Designing a minibinder against Helicobacter indole-3-glycerol-phosphate synthase

How does a small helical protein grip a surface where oily side chains lie among charges and loop backbone? This site on Helicobacter indole-3-glycerol-phosphate synthase poses that problem: a binder must cover nonpolar groups without leaving polar ones stranded away from water.

The target sequence is: MMKQNAAQSHITKEQIQNAKVMIHARKSVIDFDTLGRTLAYSPYLSRFEVEAFTRKGDDKPKIAKRFSIQAHFDEVLFLQEASDYAQSKDNDAFLLDLRAQYEKIQSSENGLDTALESISLLRRHSTLPIIHADIFLEPYQILESALFGADNVLIPCAIHSKDSLSDLLHFARKLGFEPCIEVSDKAELKKAIFSGASMLYIPQNALDELLSLVPNTQMIMSDHSSDYGVDIVIIN

The starting binder, 77 residues long, is: MSDDNITKKEIKKLLKIAKEVIKEKSKGESITELYAVLHSIKKALNKKSKKSKSKKFKKLKKIYEDIVEYLKKKAEE

Here is the predicted structure of the unmutated complex.
Amino acid sequence: MMKQNAAQSHITKEQIQNAKVMIHARKSVIDFDTLGRTLAYSPYLSRFEVEAFTRKGDDKPKIAKRFSIQAHFDEVLFLQEASDYAQSKDNDAFLLDLRAQYEKIQSSENGLDTALESISLLRRHSTLPIIHADIFLEPYQILESALFGADNVLIPCAIHSKDSLSDLLHFARKLGFEPCIEVSDKAELKKAIFSGASMLYIPQNALDELLSLVPNTQMIMSDHSSDYGVDIVIIN
Amino acid sequence: MSDDNITKKEIKKLLKIAKEVIKEKSKGESITELYAVLHSIKKALNKKSKKSKSKKFKKLKKIYEDIVEYLKKKAEE
Repeated sequence: MMKQNAAQSHITKEQIQNAKVMIHARKSVIDFDTLGRTLAYSPYLSRFEVEAFTRKGDDKPKIAKRFSIQAHFDEVLFLQEASDYAQSKDNDAFLLDLRAQYEKIQSSENGLDTALESISLLRRHSTLPIIHADIFLEPYQILESALFGADNVLIPCAIHSKDSLSDLLHFARKLGFEPCIEVSDKAELKKAIFSGASMLYIPQNALDELLSLVPNTQMIMSDHSSDYGVDIVIIN
Repeated sequence: MSDDNITKKEIKKLLKIAKEVIKEKSKGESITELYAVLHSIKKALNKKSKKSKSKKFKKLKKIYEDIVEYLKKKAEE
């Protein structure tokens, strides 16, 4: 029986199964190595620089805005909101959260619908880095993230063993990402650190418990309204 | 000063990763990992001035060229 804190985000077994089904369908059309060869023609190099986002001294934290996207999203509204956000010099990145697409599998004549095109749409319309949040299960999705134009990835720790998380971290780094790992309790924090994480996302409801336990070499993202101890603040 | 140190650390990290992937190709590793490493080296090379003369930058550029040549040969099979 799983315990949940109020306001804590939780990835369900149904969402994981839906992600597996959707990934399998895409892999049956284009396998991993066929997709990997297309990196040679990709115009999208990561624009995310860890040092640019690392808080120095008393500097203000960097700002990222969460955009939650479903498979059938309103492109015009999305681009308008993204454009309004990006016009401010104070805003530093997008957190493009595609996990809502797994609430229900939908299909069309071209197969199972996916929100991945929102990454490319946003990439073509803004110079701000895009952090792609997803239910990342395997390297195939990390590869897709890079090809669609994301600049980094946010991987949920809870759904991985230490070894599977380490494998994802290693592959993402080969692509030029420095992945951020979502952790919501002490066990997940330990797993992420021992898997080799260098960037952590800690939800606001876990920040007070976990902050003092995070090694000082780690970058921290959080929904916390206070900017103390956090390198990147996520707004909604 | 701090930017130069960080860039040198990133290049050193990329050189280590590239050497490991190149060694692992003889063990049946996925060709996608070579394409991925090439992609990240391209990112690092684009951050440097074209006039950079650092020894580490030149070594990274040489490894980039070697991987490209290898991948061209694989594509001709």

Every structure and binding effect described here is computed, and none is measured. Each step edits the best design so far, called the reference, and is compared with it.

What does H39K do in the binder's second helix? Predicted affinity is essentially unchanged, and the reference stays. Like histidine, lysine lies against target Leu39, Leu45 and Leu175 and hydrogen bonds to the Tyr44 backbone. It adds a bond to the target's Ser42 backbone, but binder Tyr35 and Val37 each lose a contact, so the changes may cancel.

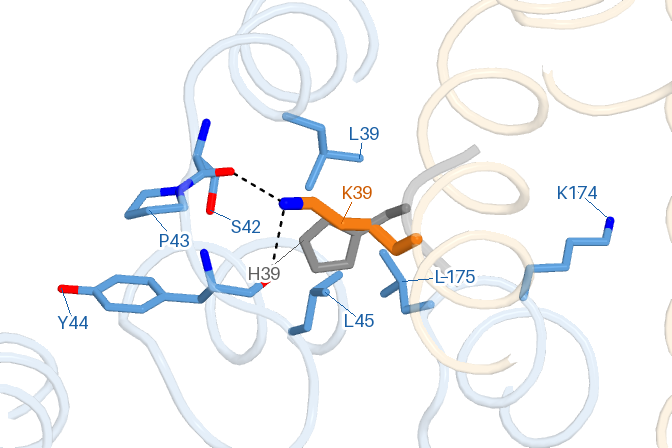
H39K beside target Leu39, Ser42, Tyr44, Leu45 and Leu175, with the old side chain gray, the new one orange and target residues blue. Only one of the repeated predictions is pictured each time, with dashes for its possible hydrogen bonds; the description keeps to bonds found in a majority of the models.

What about K42I, one turn along? Predicted affinity decreases sharply, and the edit is dropped. Binder Lys42 rests on target Leu45, but the isoleucine variant cannot be placed reliably on the target. A short, branched side chain may be a poor substitute for a long, flexible one with a polar tip.

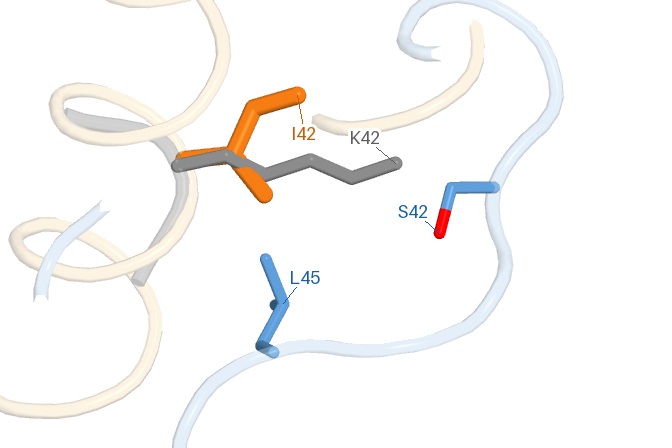
K42I with target Ser42 and Leu45.

How do E10H and N46Y fare together? The variant is expected to be a much weaker binder and is set aside. In the first helix, His10 removes a like-charge pairing with target Glu49, while in the second, Tyr46 covers target Leu45, which asparagine only grazes. However, binder Lys13 loses its salt bridge to target Glu178 and binder Val21 leaves target Lys174, suggesting that the first helix shifts.

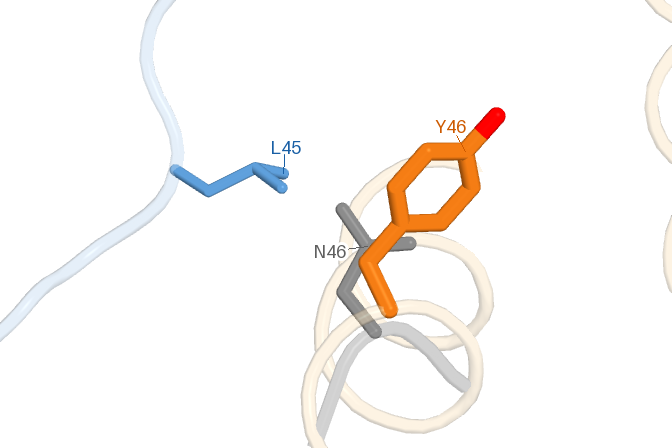
N46Y with target Leu45.

What follows from Y35E with A36Q? The pair is predicted to impair binding severely and is not kept. In the reference, binder Tyr35 lies across target Gly36, Arg37, Leu39 and Ala40, and binder Ala36 fits against target Lys174 and Leu175. The variant has no dependable bound structure, plausibly because polar groups now face a largely nonpolar patch.

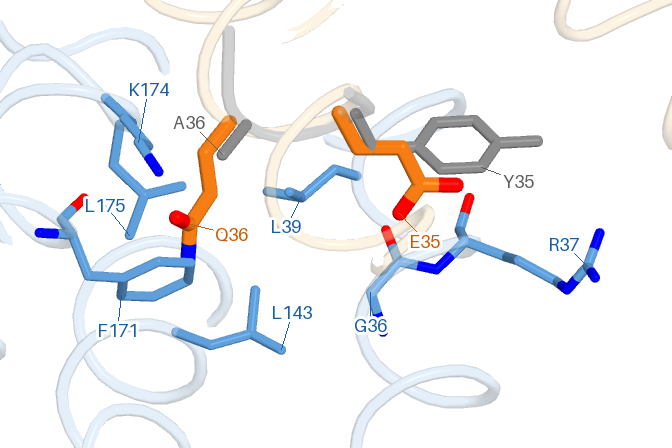
Y35E and A36Q, superimposed on the reference pose, near target Gly36, Arg37, Leu39, Lys174 and Leu175.

And I31F with N46H? Predicted affinity falls steeply, so the reference stands. Binder Ile31, at the start of the second helix, touches target Asp33 and Arg37, whereas phenylalanine finds no lasting contact. Binder His46 settles against target Leu45. These small differences do not readily explain so large a loss.

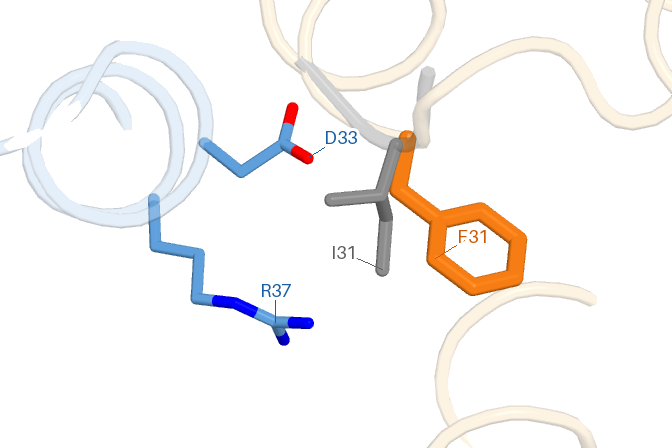
I31F with target Asp33 and Arg37.

What happens when E33Q accompanies H39K? This design is expected to be a far weaker binder and is discarded. Binder Glu33 rests against target Phe171 and forms a salt bridge with target Lys174, which neutral glutamine cannot do, and the variant's placement becomes uncertain. Since H39K alone makes little difference, E33Q is implicated, by itself or in combination.

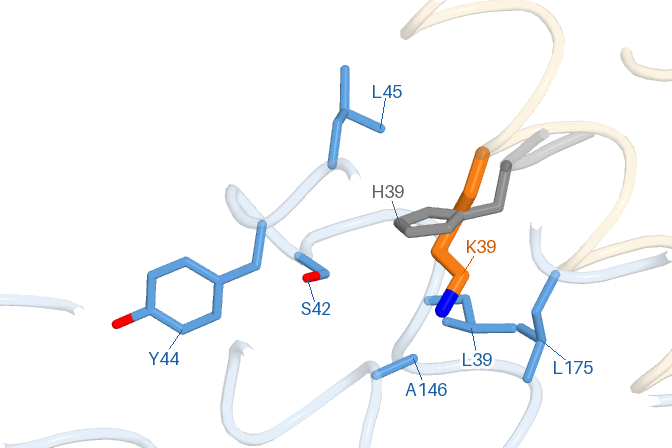
H39K, superimposed on the reference pose, near target Leu39, Ser42, Tyr44, Leu45 and Leu175.

What does A75E do in the third helix? It is predicted to improve binding, and the variant becomes the reference. Alanine makes no stable contact, but glutamate reaches target Arg37, lying against it and forming a salt bridge, while binder Ile31 lets go of that arginine. The new charge pair is the likely source of the gain.

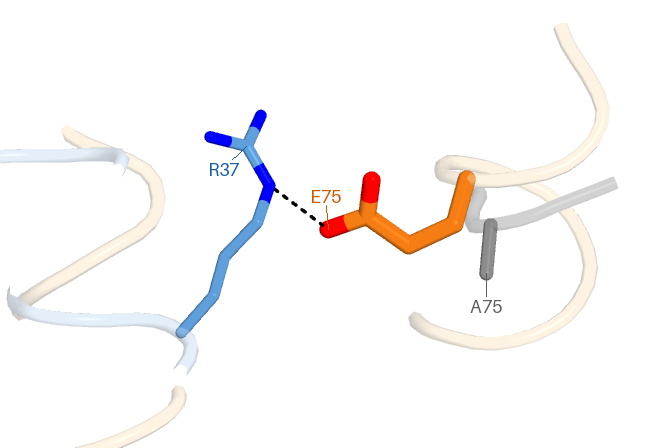
A75E with target Arg37.

How does the binder respond to T32S with K43A? Predicted affinity holds about level, and neither edit is kept. Binder Ser32 retains the hydrogen bond to target Asp33 but loses threonine's packing against target Phe171. Binder Ala43 gives up lysine's bonds to the target's Ser46 and Phe48 backbone and its salt bridge to Glu49, touching Leu45 instead. New contacts, including a salt bridge from binder Lys9 to target Glu51, may compensate.

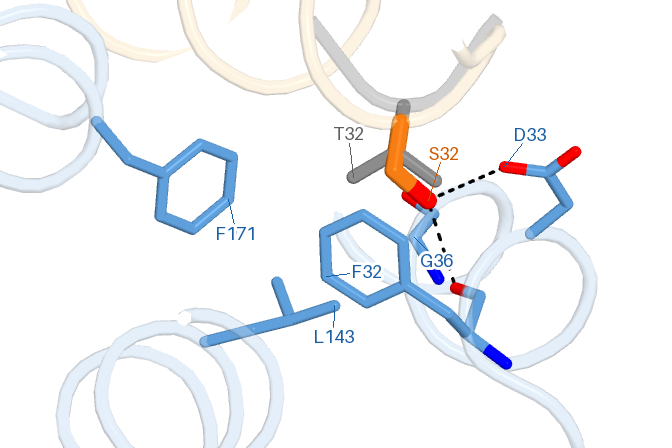
T32S with target Phe32, Asp33, Gly36 and Phe171.

What comes of S26D with K47M? Predicted affinity increases, and both edits enter the reference. Binder position 26, in a loop, has no persistent target contact before or after. At binder position 47, methionine packs against target Glu49 in place of lysine's salt bridge, and binder Lys43 trades its own bridge to Glu49 for a bond to the target's Gly176 backbone. Exposed salt bridges may be worth little here, though neither edit is tested alone.

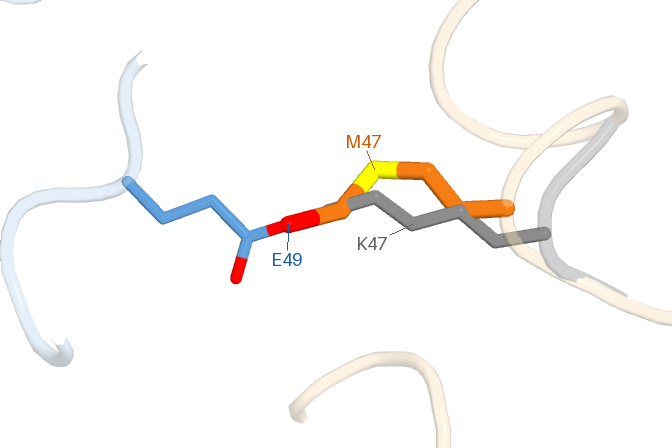
K47M with target Glu49.

What about Y35S with K43M? They are predicted to impair binding greatly, and the reference stays. Serine only brushes target Gly36 and Leu39, leaving most of the tyrosine's patch uncovered. Methionine lies against target Leu45 and Ser46 but cannot make lysine's bonds to the Phe48 and Gly176 backbone. The earlier tolerance of K43A makes the missing ring the likelier cause.

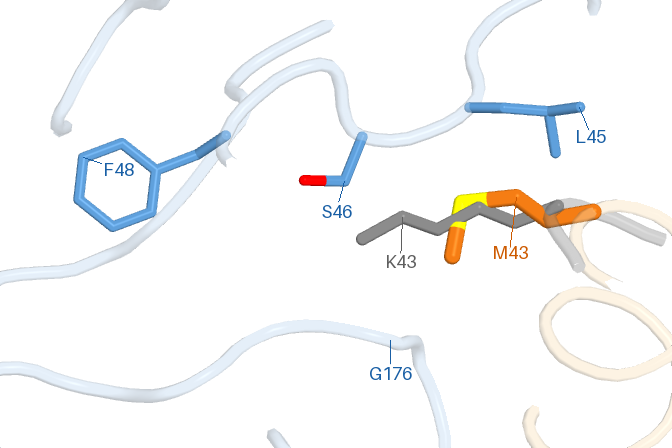
K43M with target Leu45, Ser46, Phe48 and Gly176.

How does H39F combine with N46H? No appreciable change in binding is predicted, so neither is adopted. Phenylalanine keeps histidine's contacts with target Leu39, Leu45 and Leu175, and packs against Ser42 and Tyr44 in place of the backbone hydrogen bond, perhaps an even trade. Binder His46 touches target Leu45, as asparagine now does.

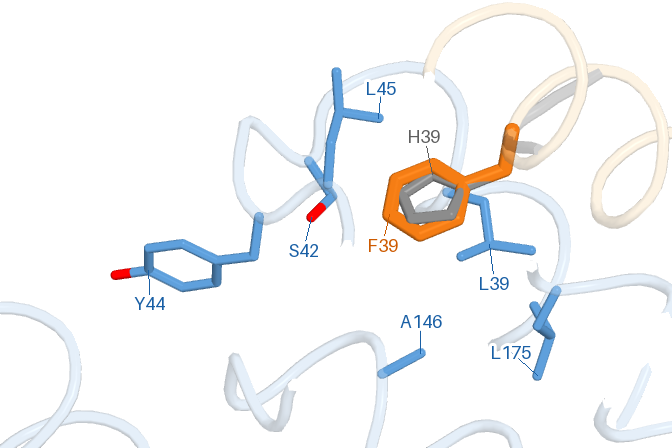
H39F with target Leu39, Ser42, Tyr44, Leu45 and Leu175.

What is the effect of I31L with K48Y? The result is expected to be a stronger binder and becomes the reference. Neither new side chain does much directly: Leu31 loses isoleucine's contact with target Asp33, and Tyr48, at the far end of the same helix, only skims target Glu49. The binder may instead reseat slightly, since its Ile6 now meets target Glu51, its Met47 reaches target Arg47, and its Lys43 bonds to target Ser46. Binder Thr32 and Glu75 give up some contacts in exchange.

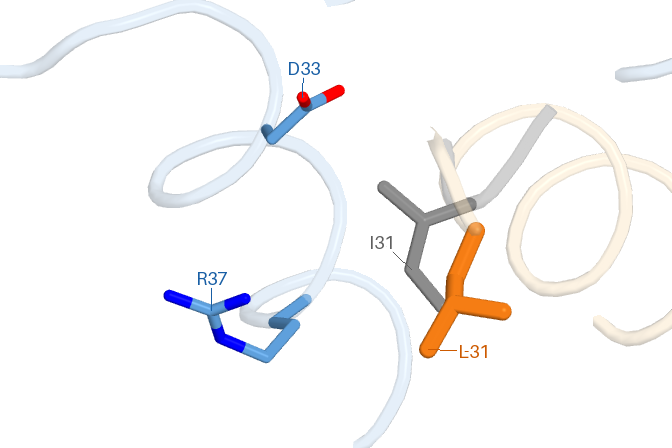
I31L with target Asp33 and Arg37.

Where do S30Q and H39R lead? Predicted affinity decreases, and the pair is dropped. Arginine preserves histidine's contacts and adds a hydrogen bond to target Ser42. But binder Gln30, in the loop before the second helix, loses serine's bond to target Asp33, and binder Lys13 parts from target Glu178. Those losses may outweigh the added bond.

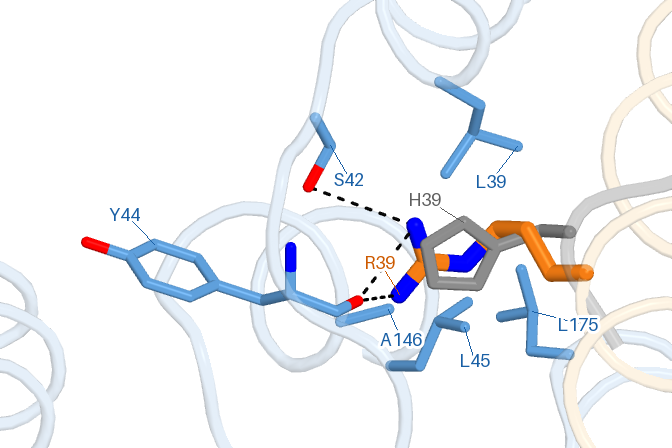
H39R with target Leu39, Ser42, Tyr44, Leu45 and Leu175.

What do I6V and K42R change? Predicted affinity stays much the same, as does the reference. Binder Val6 touches target Glu51 just as isoleucine does. Binder Arg42 remains on target Leu45 and adds bonds to the target's Leu39 and Ser42 backbone, consistent with this position suiting a long, basic side chain.

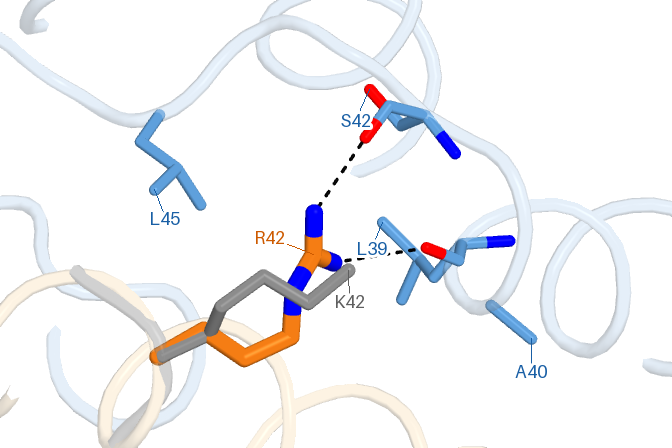
K42R with target Leu39, Ala40, Ser42 and Leu45.

And S40D with E75K? A large decrease in affinity is predicted, and both are rejected. Binder Ser40 hydrogen bonds to the target's Lys174 backbone. Aspartate loses that bond and sits against target Leu175 and Gly176, probably an awkward place for a charge. Binder Glu75, by now only grazing target Arg37, gives way to a lysine that just reaches target Tyr41. Binder Lys43 also loses bonds to target Ser46 and Phe48.

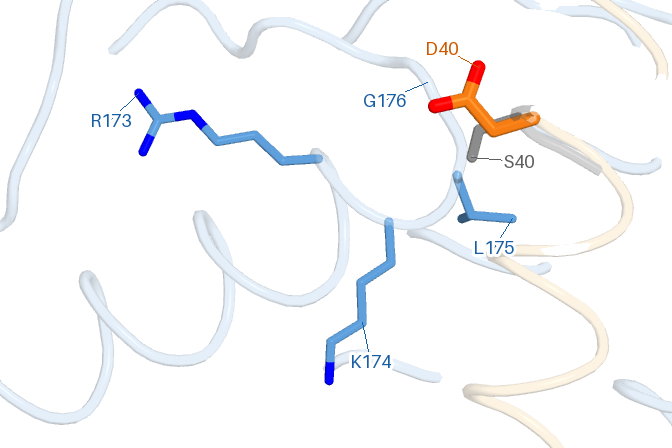
S40D with target Arg173, Lys174, Leu175 and Gly176.

How does I6V fare alongside V37F? The variant is expected to be a weaker binder and is not kept. Binder Val6 again retains target Glu51. Binder Phe37 hardly reaches target Lys174, against which valine fits closely, and binder Ile17 also loses that lysine, although binder Glu24 gains a salt bridge to it. The ring may be too bulky here.

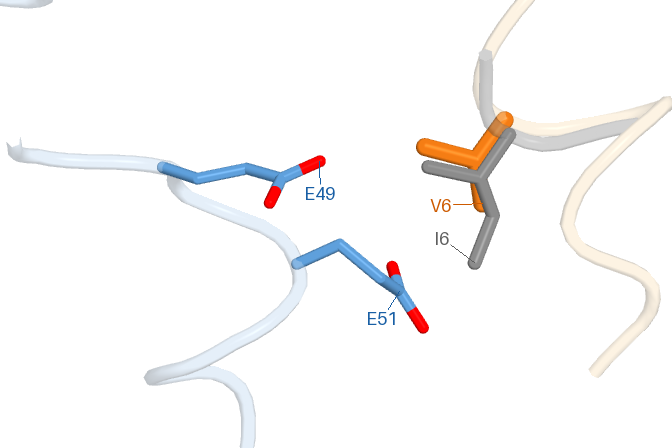
I6V with target Glu49 and Glu51.

The best design overall carries S26D, I31L, K47M, K48Y and A75E. It is expected to be a much stronger binder than the start, and its interface is modelled with confidence.

Its sequence is: MSDDNITKKEIKKLLKIAKEVIKEKDKGESLTELYAVLHSIKKALNMYSKKSKSKKFKKLKKIYEDIVEYLKKKEEE

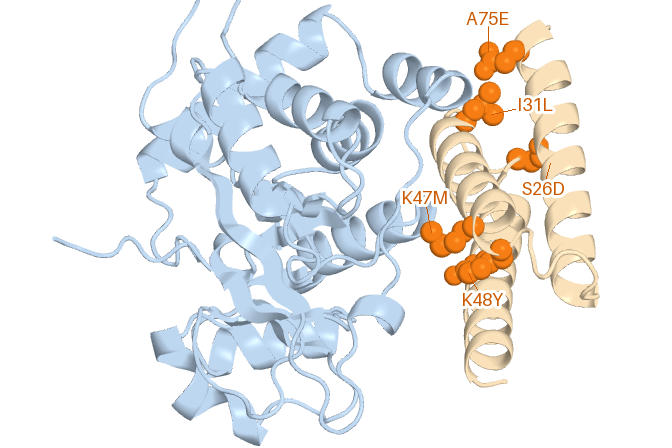
The whole final complex, with the target pale blue, the binder pale orange and side chains that differ from the start as orange spheres.

What, then, does this target want? The predictions favor an interface carried by the binder's second helix, with an aromatic Tyr35 over target Gly36 to Ala40 and compact Ala36, Val37 and Ser40 against target Lys174 and Leu175. They favor an acidic binder residue 33 for target Lys174, and small hydroxyl side chains at binder positions 30 and 32 for target Asp33. Binder position 39 accepts histidine, lysine or phenylalanine against the target's leucines, while position 42 suits lysine or arginine.

At the edges, the predictions favor glutamate at binder position 75, near target Arg37, along with Met47 and Tyr48, each gained with a partner edit. They argue against isoleucine at binder position 42 and, less certainly because the edits come in pairs, against removing the ring at 35, neutralizing 33, enlarging 36 or 37, or placing a charge at 40.